Mutating a minibinder against a bacterial globin

The target is a globin from Gammaproteobacteria.

Target sequence: MTTHRDLAALLGRERISAVVADFYDRVRHDPELGPTFAGVRDWDEVKARIGHFWWIDLGGQRYRDDVYNPHTVHRHFGVRPGQVDPWLRLFEATVRDHLPAELAEVWLTRARRMADWVRTELQNPTSNKKQED

Starting binder: SEEVKKAIREILRDFPKKYLKKNNGEIDIEDFKNEFTDVMEEKIEELGLEELDDYADDLAFFALFYYLFFKPFQ

Predicted starting complex, target first:
Amino acid sequence: MTTHRDLAALLGRERISAVVADFYDRVRHDPELGPTFAGVRDWDEVKARIGHFWWIDLGGQRYRDDVYNPHTVHRHFGVRPGQVDPWLRLFEATVRDHLPAELAEVWLTRARRMADWVRTELQNPTSNKKQED
Amino acid sequence: SEEVKKAIREILRDFPKKYLKKNNGEIDIEDFKNEFTDVMEEKIEELGLEELDDYADDLAFFALFYYLFFKPFQ
Repeated sequence: MTTHRDLAALLGRERISAVVADFYDRVRHDPELGPTFAGVRDWDEVKARIGHFWWIDLGGQRYRDDVYNPHTVHRHFGVRPGQVDPWLRLFEATVRDHLPAELAEVWLTRARRMADWVRTELQNPTSNKKQED
Repeated sequence: SEEVKKAIREILRDFPKKYLKKNNGEIDIEDFKNEFTDVMEEKIEELGLEELDDYADDLAFFALFYYLFFKPFQ
């Protein structure tokens, strides 16, 4: 059974990078998500860093020395937690446009799990605050 | 279960802050993943929840996904 950790080997670095690059091109021009990224100064660097993140998540061996500073990332770009649904919708469309359906679904199952985590743990804090665990 | 949720939330709350403080506000993806996974696996073993060992790597990437892609403090 193919898992997300098999995809780097099956797709190759060039294809994964192309999907991520196209995704950020679509994000850049999206009416809802695009304004969040108005402060981006180097889109090629954004694409390279995020492409490398997905490469590693999909089972690839690191190919760049990426040290991330979350405070810098949070100040300049990044979607709000409430924007996870439009983010996922655009990511799904992009992946499906690039990959055969079977491989697209493997990657998208992984991305949906991440999005579900954002929705569940970050957008439902009142259940924690109102109940003693 | 609620015991699992509590353990996960404690690590998600505490580990990234400690990691960032130790590393001058910077994250190396593989180093973060390995340290997070070690902490999560120790907690899982401490609580007797060994069926969750497979989740440790997933949660590391979920934490990275959140910190790299989202603005949690807007």

Nothing here was measured in a lab: every structure and outcome is a computed prediction.

1. Q: The binder's loop residue I27 pairs backbones with target Y68 and touches target P70, while L68, in helix 3, rests on target F53 and Y68. What follows from I27T with L68P? A: The candidate ranks far worse, and no reliable binding mode emerges. Proline may disrupt the helix and threonine offers less nonpolar surface, but their effects cannot be separated.

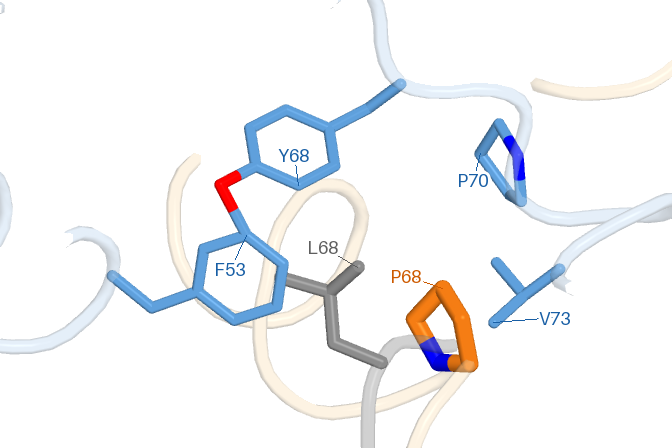
L68P beside target F53, Y68 and P70, with the old side chain gray, the new one orange and target residues blue. Throughout, dashed lines are the polar contacts of just the one model drawn; the discussion ignores those that don't recur across predictions.

2. Q: Binder R9, in helix 1, grazes target E121, and loop residue G25 brushes target Y68, N69 and P70. How do R9N and G25A fare? A: The ranking hardly moves, so the starting design remains the running best. Both new residues keep the same faint contacts, suggesting that little depends on these side chains.

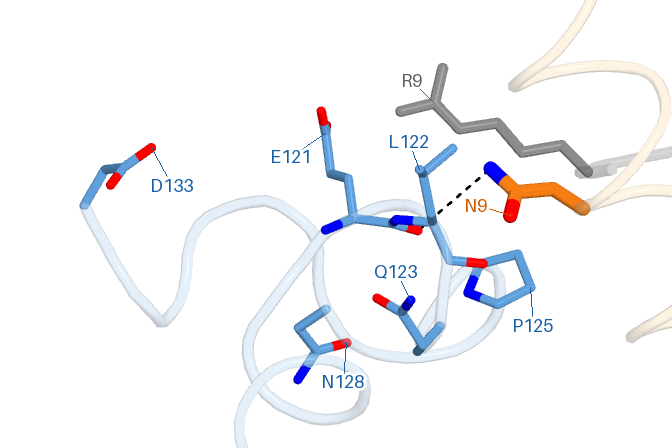
R9N near target E121 and L122.

3. Q: Binder L12, in helix 1, leans on target W117, and loop residue F70 sits among target V79, V84 and V118. What do L12G and F70D do? A: Together they rank worse. G12 loses steady contact, D70 meets target F77 instead, and the binder shifts. A charge probably suits the valine cluster poorly, though losing the leucine may also matter.

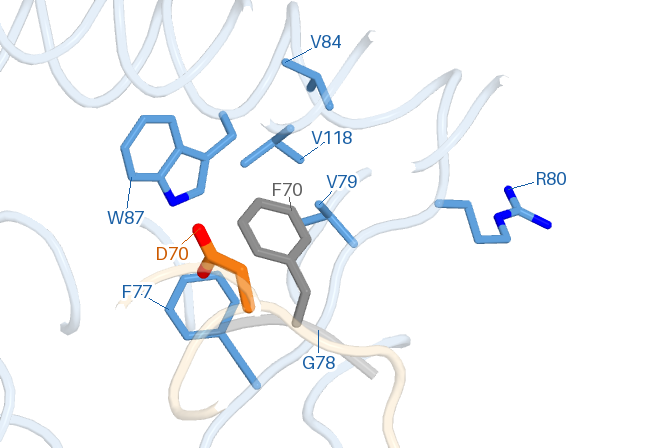
F70D with target F77, V79, V84 and V118.

4. Q: Binder G25 skims target Y68 to P70, and terminal Q74 grazes target R80. Where do G25R and Q74N leave the design? A: It ranks about the same, and neither is kept. R25 skims the same loop and N74 brushes target H74, so both positions appear peripheral.

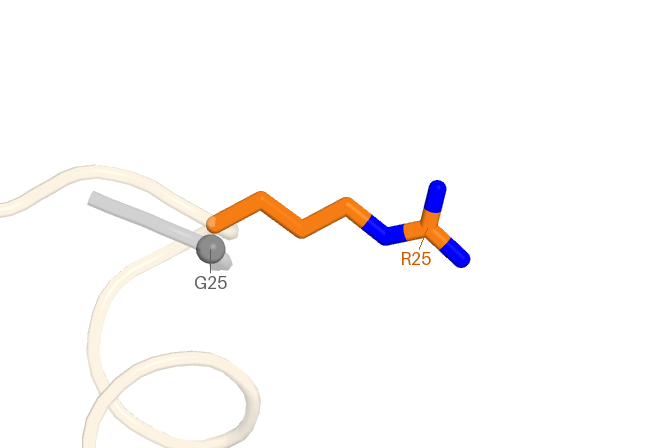
G25R, with no target residue near enough to draw.

5. Q: Binder F62, in helix 3, touches target R113, M114 and W117. In the following loop, F69 contacts target I50, F53 and W87 and pairs backbones with V79. What comes of F62E with F69Q? A: This candidate ranks better and becomes the running best. E62 forms a salt bridge with target R110 and lies against R113, while Q69 hydrogen-bonds to target Y24 and still touches I50. Either new polar pairing could explain the gain.

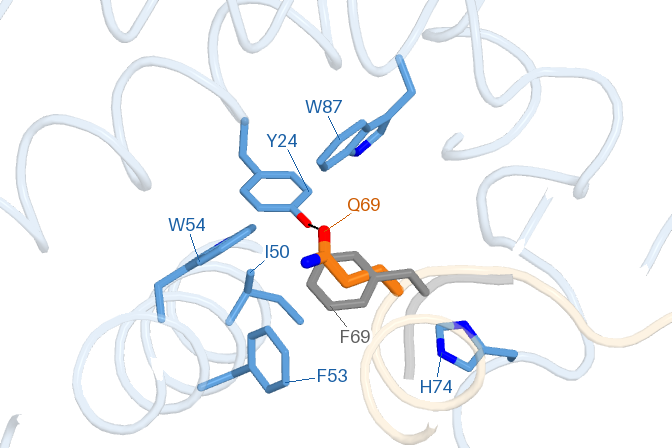
F69Q among target Y24, I50, F53 and W87.

6. Q: Binder E62 pairs with target R110, and F70 nestles among target V79, R80, V84, W87 and V118. What happens with E62M and F70L? A: The pair ranks far worse. The binder shifts, M62 trades the salt bridge for contact with target W117, and L70 no longer reaches target R80, V84 or W87. Both losses plausibly contribute.

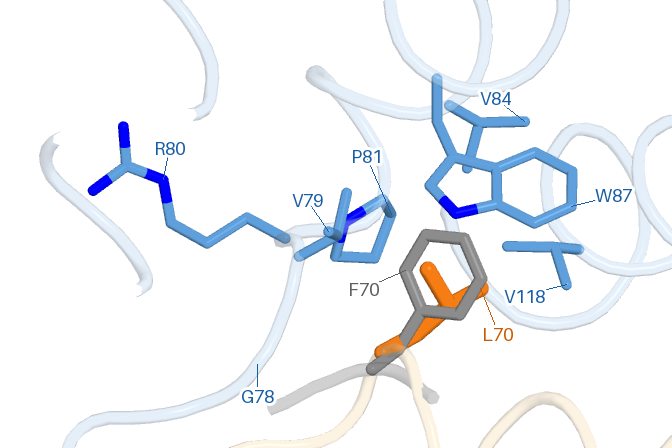
F70L with target V79, V84, W87 and V118.

7. Q: With binder F70 in that same pocket, what does F70L do alone? A: It ranks worse. L70 touches target V79, V118 and L122 but misses V84 and W87, so leucine probably underfills the pocket. The milder drop suggests that E62M added to the previous loss.

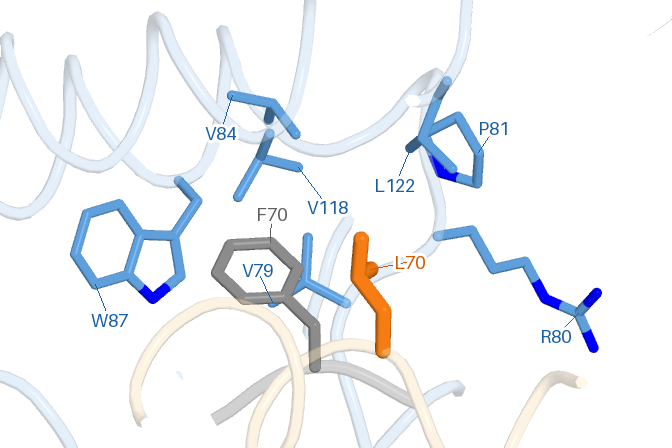
F70L with target V79, V84, W87, V118 and L122.

8. Q: Binder F61, in helix 3, covers target F53, I56 and D57, while F70 occupies the valine-lined pocket. How does F61T with F70Q rank? A: Far worse, with no dependable placement on the target. Smaller, polar side chains likely weaken two hydrophobic anchors at once, although neither mutation is tested alone.

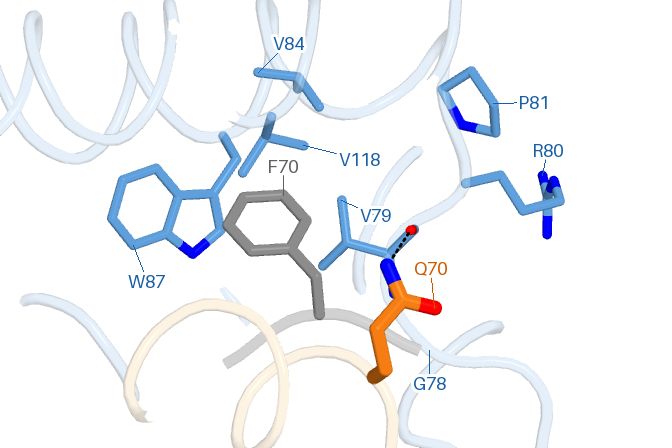
F70Q with target V79, V84, W87 and V118.

9. Q: In binder helix 3, D57 has no steady partner and Y66 touches target P81 and V118. What is the effect of D57E and Y66L? A: The design ranks better, and both are carried forward. E57 just reaches target R5, L66 settles against target V118, E121 and L122, and binder R13 gains a salt bridge to target E121. Leucine may fit this patch more comfortably, but the credit cannot be divided.

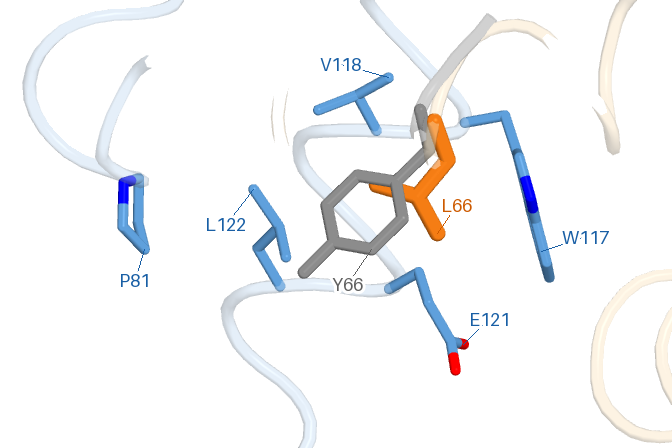
Y66L with target P81, V118, E121 and L122.

10. Q: Binder I27 lies along target Y68 and P70, and Q69 hydrogen-bonds to target Y24. What do I27F and Q69S bring? A: A far worse ranking and a shifted binder. F27 keeps its partners, while S69 bonds to the backbone of target V79 and loses Y24. Serine may be too short, or the new ring may displace the binder's loop.

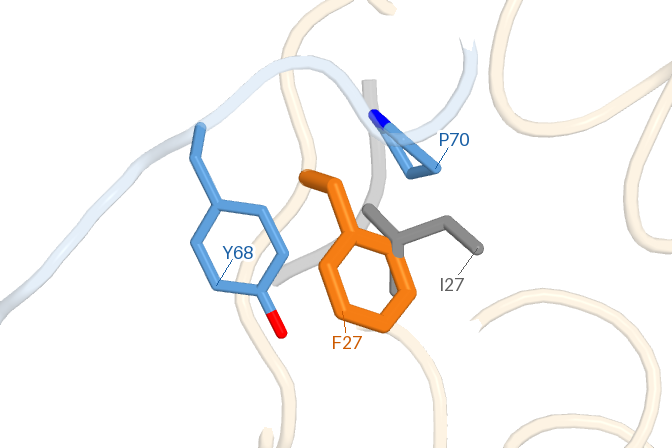
I27F beside target Y68 and P70.

11. Q: Binder F70 contacts target V79, V84, W87 and V118. How does F70E compare? A: It ranks far worse, and the prediction settles on no trustworthy complex. This lone mutation suggests that the nonpolar pocket cannot compensate for burying a carboxylate in place of a ring.

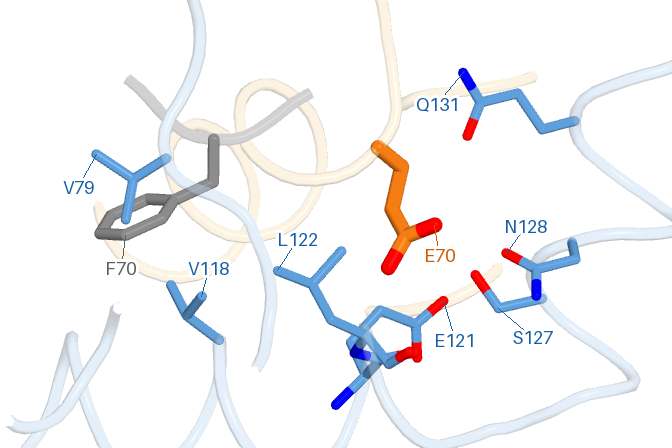
F70E laid onto the earlier design's pose, near target V79, V118, E121 and L122.

12. Q: Binder I29, in helix 2, touches target D66 and pairs with its backbone, while binder L66 meets target V118, E121 and L122. What results from I29E with L66V? A: The candidate ranks worse and sits differently. E29 brings a negative charge close to target D66, and V66 retains only target L122. Repulsion and shorter reach are both plausible causes.

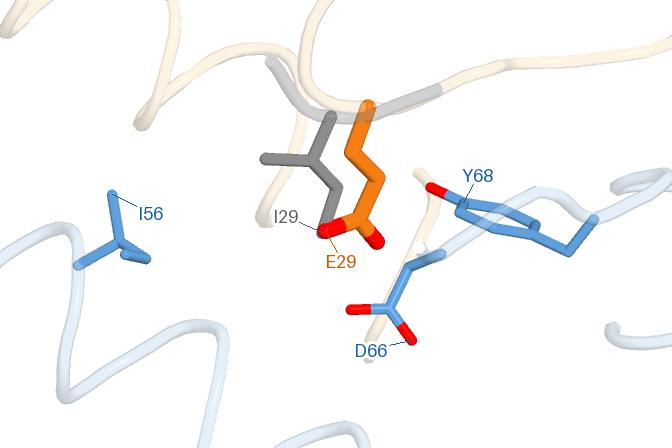
I29E near target I56, D66 and Y68.

13. Q: Binder L12 rests on target W117. What does L12K change? A: It ranks better and joins the running best. K12 still lies on W117, despite the like charge of target R113 nearby. Elsewhere, binder L68 gains target I50 and binder Q69 gains target W87. Lysine can sit well against an aromatic ring, but the local contacts do not clearly explain the improvement.

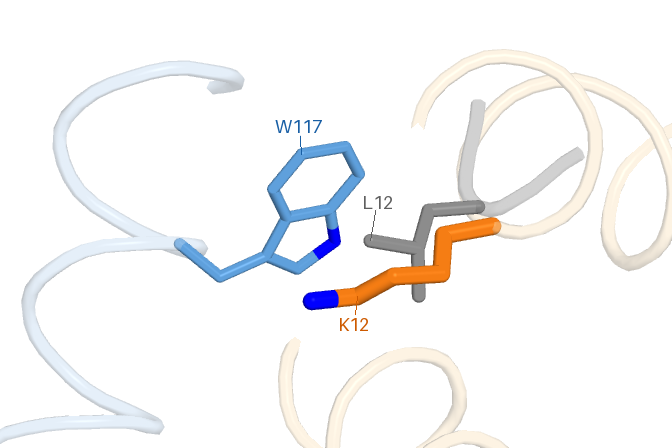
L12K beside target W117.

14. Q: Binder I44, in helix 2, makes no steady target contact, and F61 covers target F53, I56 and D57. How do I44L and F61L turn out? A: They rank better, and both are kept. L44 stays off the interface, L61 holds the same partners, and binder I29 now reaches target I56. A smaller hydrophobe at 61 may allow a closer fit, though an indirect effect of L44 remains possible.

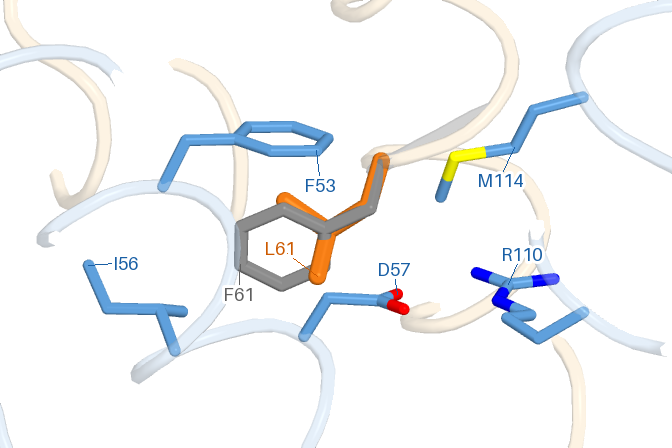
F61L with target F53, I56 and D57.

15. Q: Binder L68 touches target I50, F53 and Y68, and its backbone bonds to target R49 and H74. What about L68M? A: The ranking is essentially unchanged, and leucine stays. M68 preserves these contacts and also leans on target R49, suggesting that either flexible hydrophobe fits.

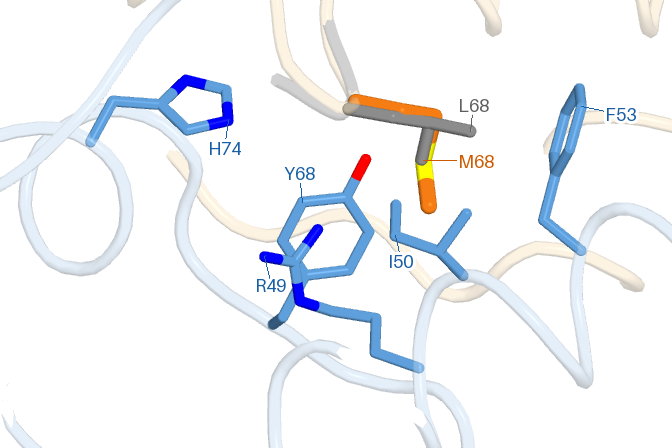
L68M among target R49, I50, F53, Y68 and H74.

16. Q: Binder F70 fills its pocket, and neighboring K71 bonds to the backbones of target H74 and V79, close to R80. What follows F70Y with K71R? A: The candidate ranks about level and is not adopted. Y70 only grazes target H74 and L122, R71 bonds to the backbone of target R75, and binder D58 gains a salt bridge to target R110. The contacts do not explain why losing the pocket packing costs so little here.

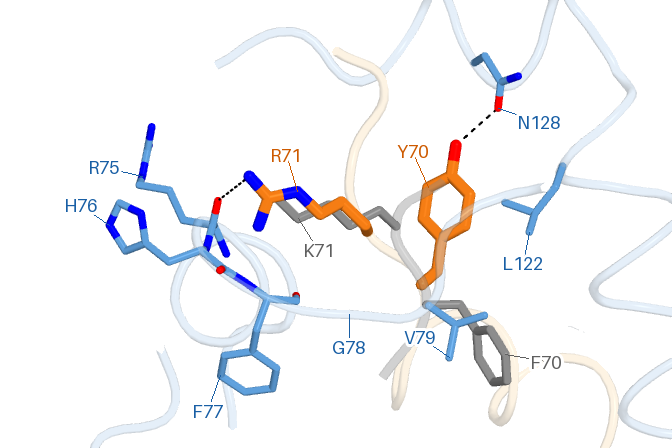
F70Y and K71R near target R75, V79 and L122.

17. Q: Binder K12 lies on target W117, and I29 touches target F53 and I56. How do K12Y and I29W fare? A: They rank far worse. Y12 keeps W117, while W29 leaves target I56 and spreads across R49, H52, F53, D66 and Y68. Binder L68 loses its backbone bond to target R49. Tryptophan may crowd this site, though removing the helpful lysine could also contribute.

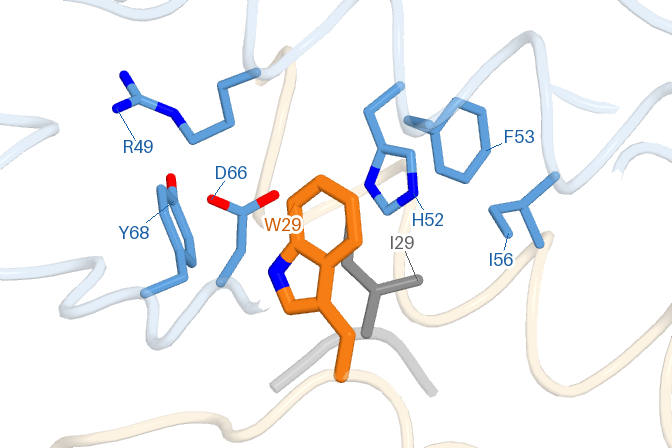
I29W among target R49, H52, F53, I56, D66 and Y68.

The best design overall is candidate 14, which carries L12K, I44L, D57E, F61L, F62E, Y66L and F69Q. It ranks far better than the start, and its interface is predicted with confidence.

Final binder: SEEVKKAIREIKRDFPKKYLKKNNGEIDIEDFKNEFTDVMEEKLEELGLEELDDYAEDLALEALFLYLQFKPFQ

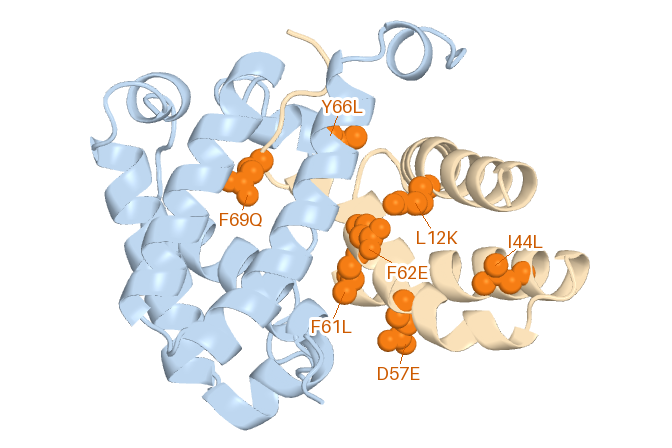
The final complex, with the target pale blue, the binder pale orange and side chains that differ from the start as orange spheres.

The predictions favor a hydrophobic core built on binder helix 3 and the following loop. That means leucine at 61 against target F53 and I56, F65 against target F53, W87 and M114, leucine at 66 against target V118 and L122, and leucine or methionine at 68. Binder position 70 favors phenylalanine in the pocket of target V79, V84, W87 and V118, with tyrosine tolerated alongside K71R. Binder I27 and I29 extend the interface over target Y68, P70, F53 and I56.

Around this core, the favored residues are polar: binder E57 and D58 facing target R5, E62 facing target R110, Q69 reaching target Y24 and W87, and K12 on target W117. The predictions argue against leucine or an acid at binder position 70. Less certainly, because they come only in pairs, they also disfavor proline at 68, threonine at 61, methionine at 62, serine at 69, valine at 66, and replacing either isoleucine with a polar or bulky aromatic residue.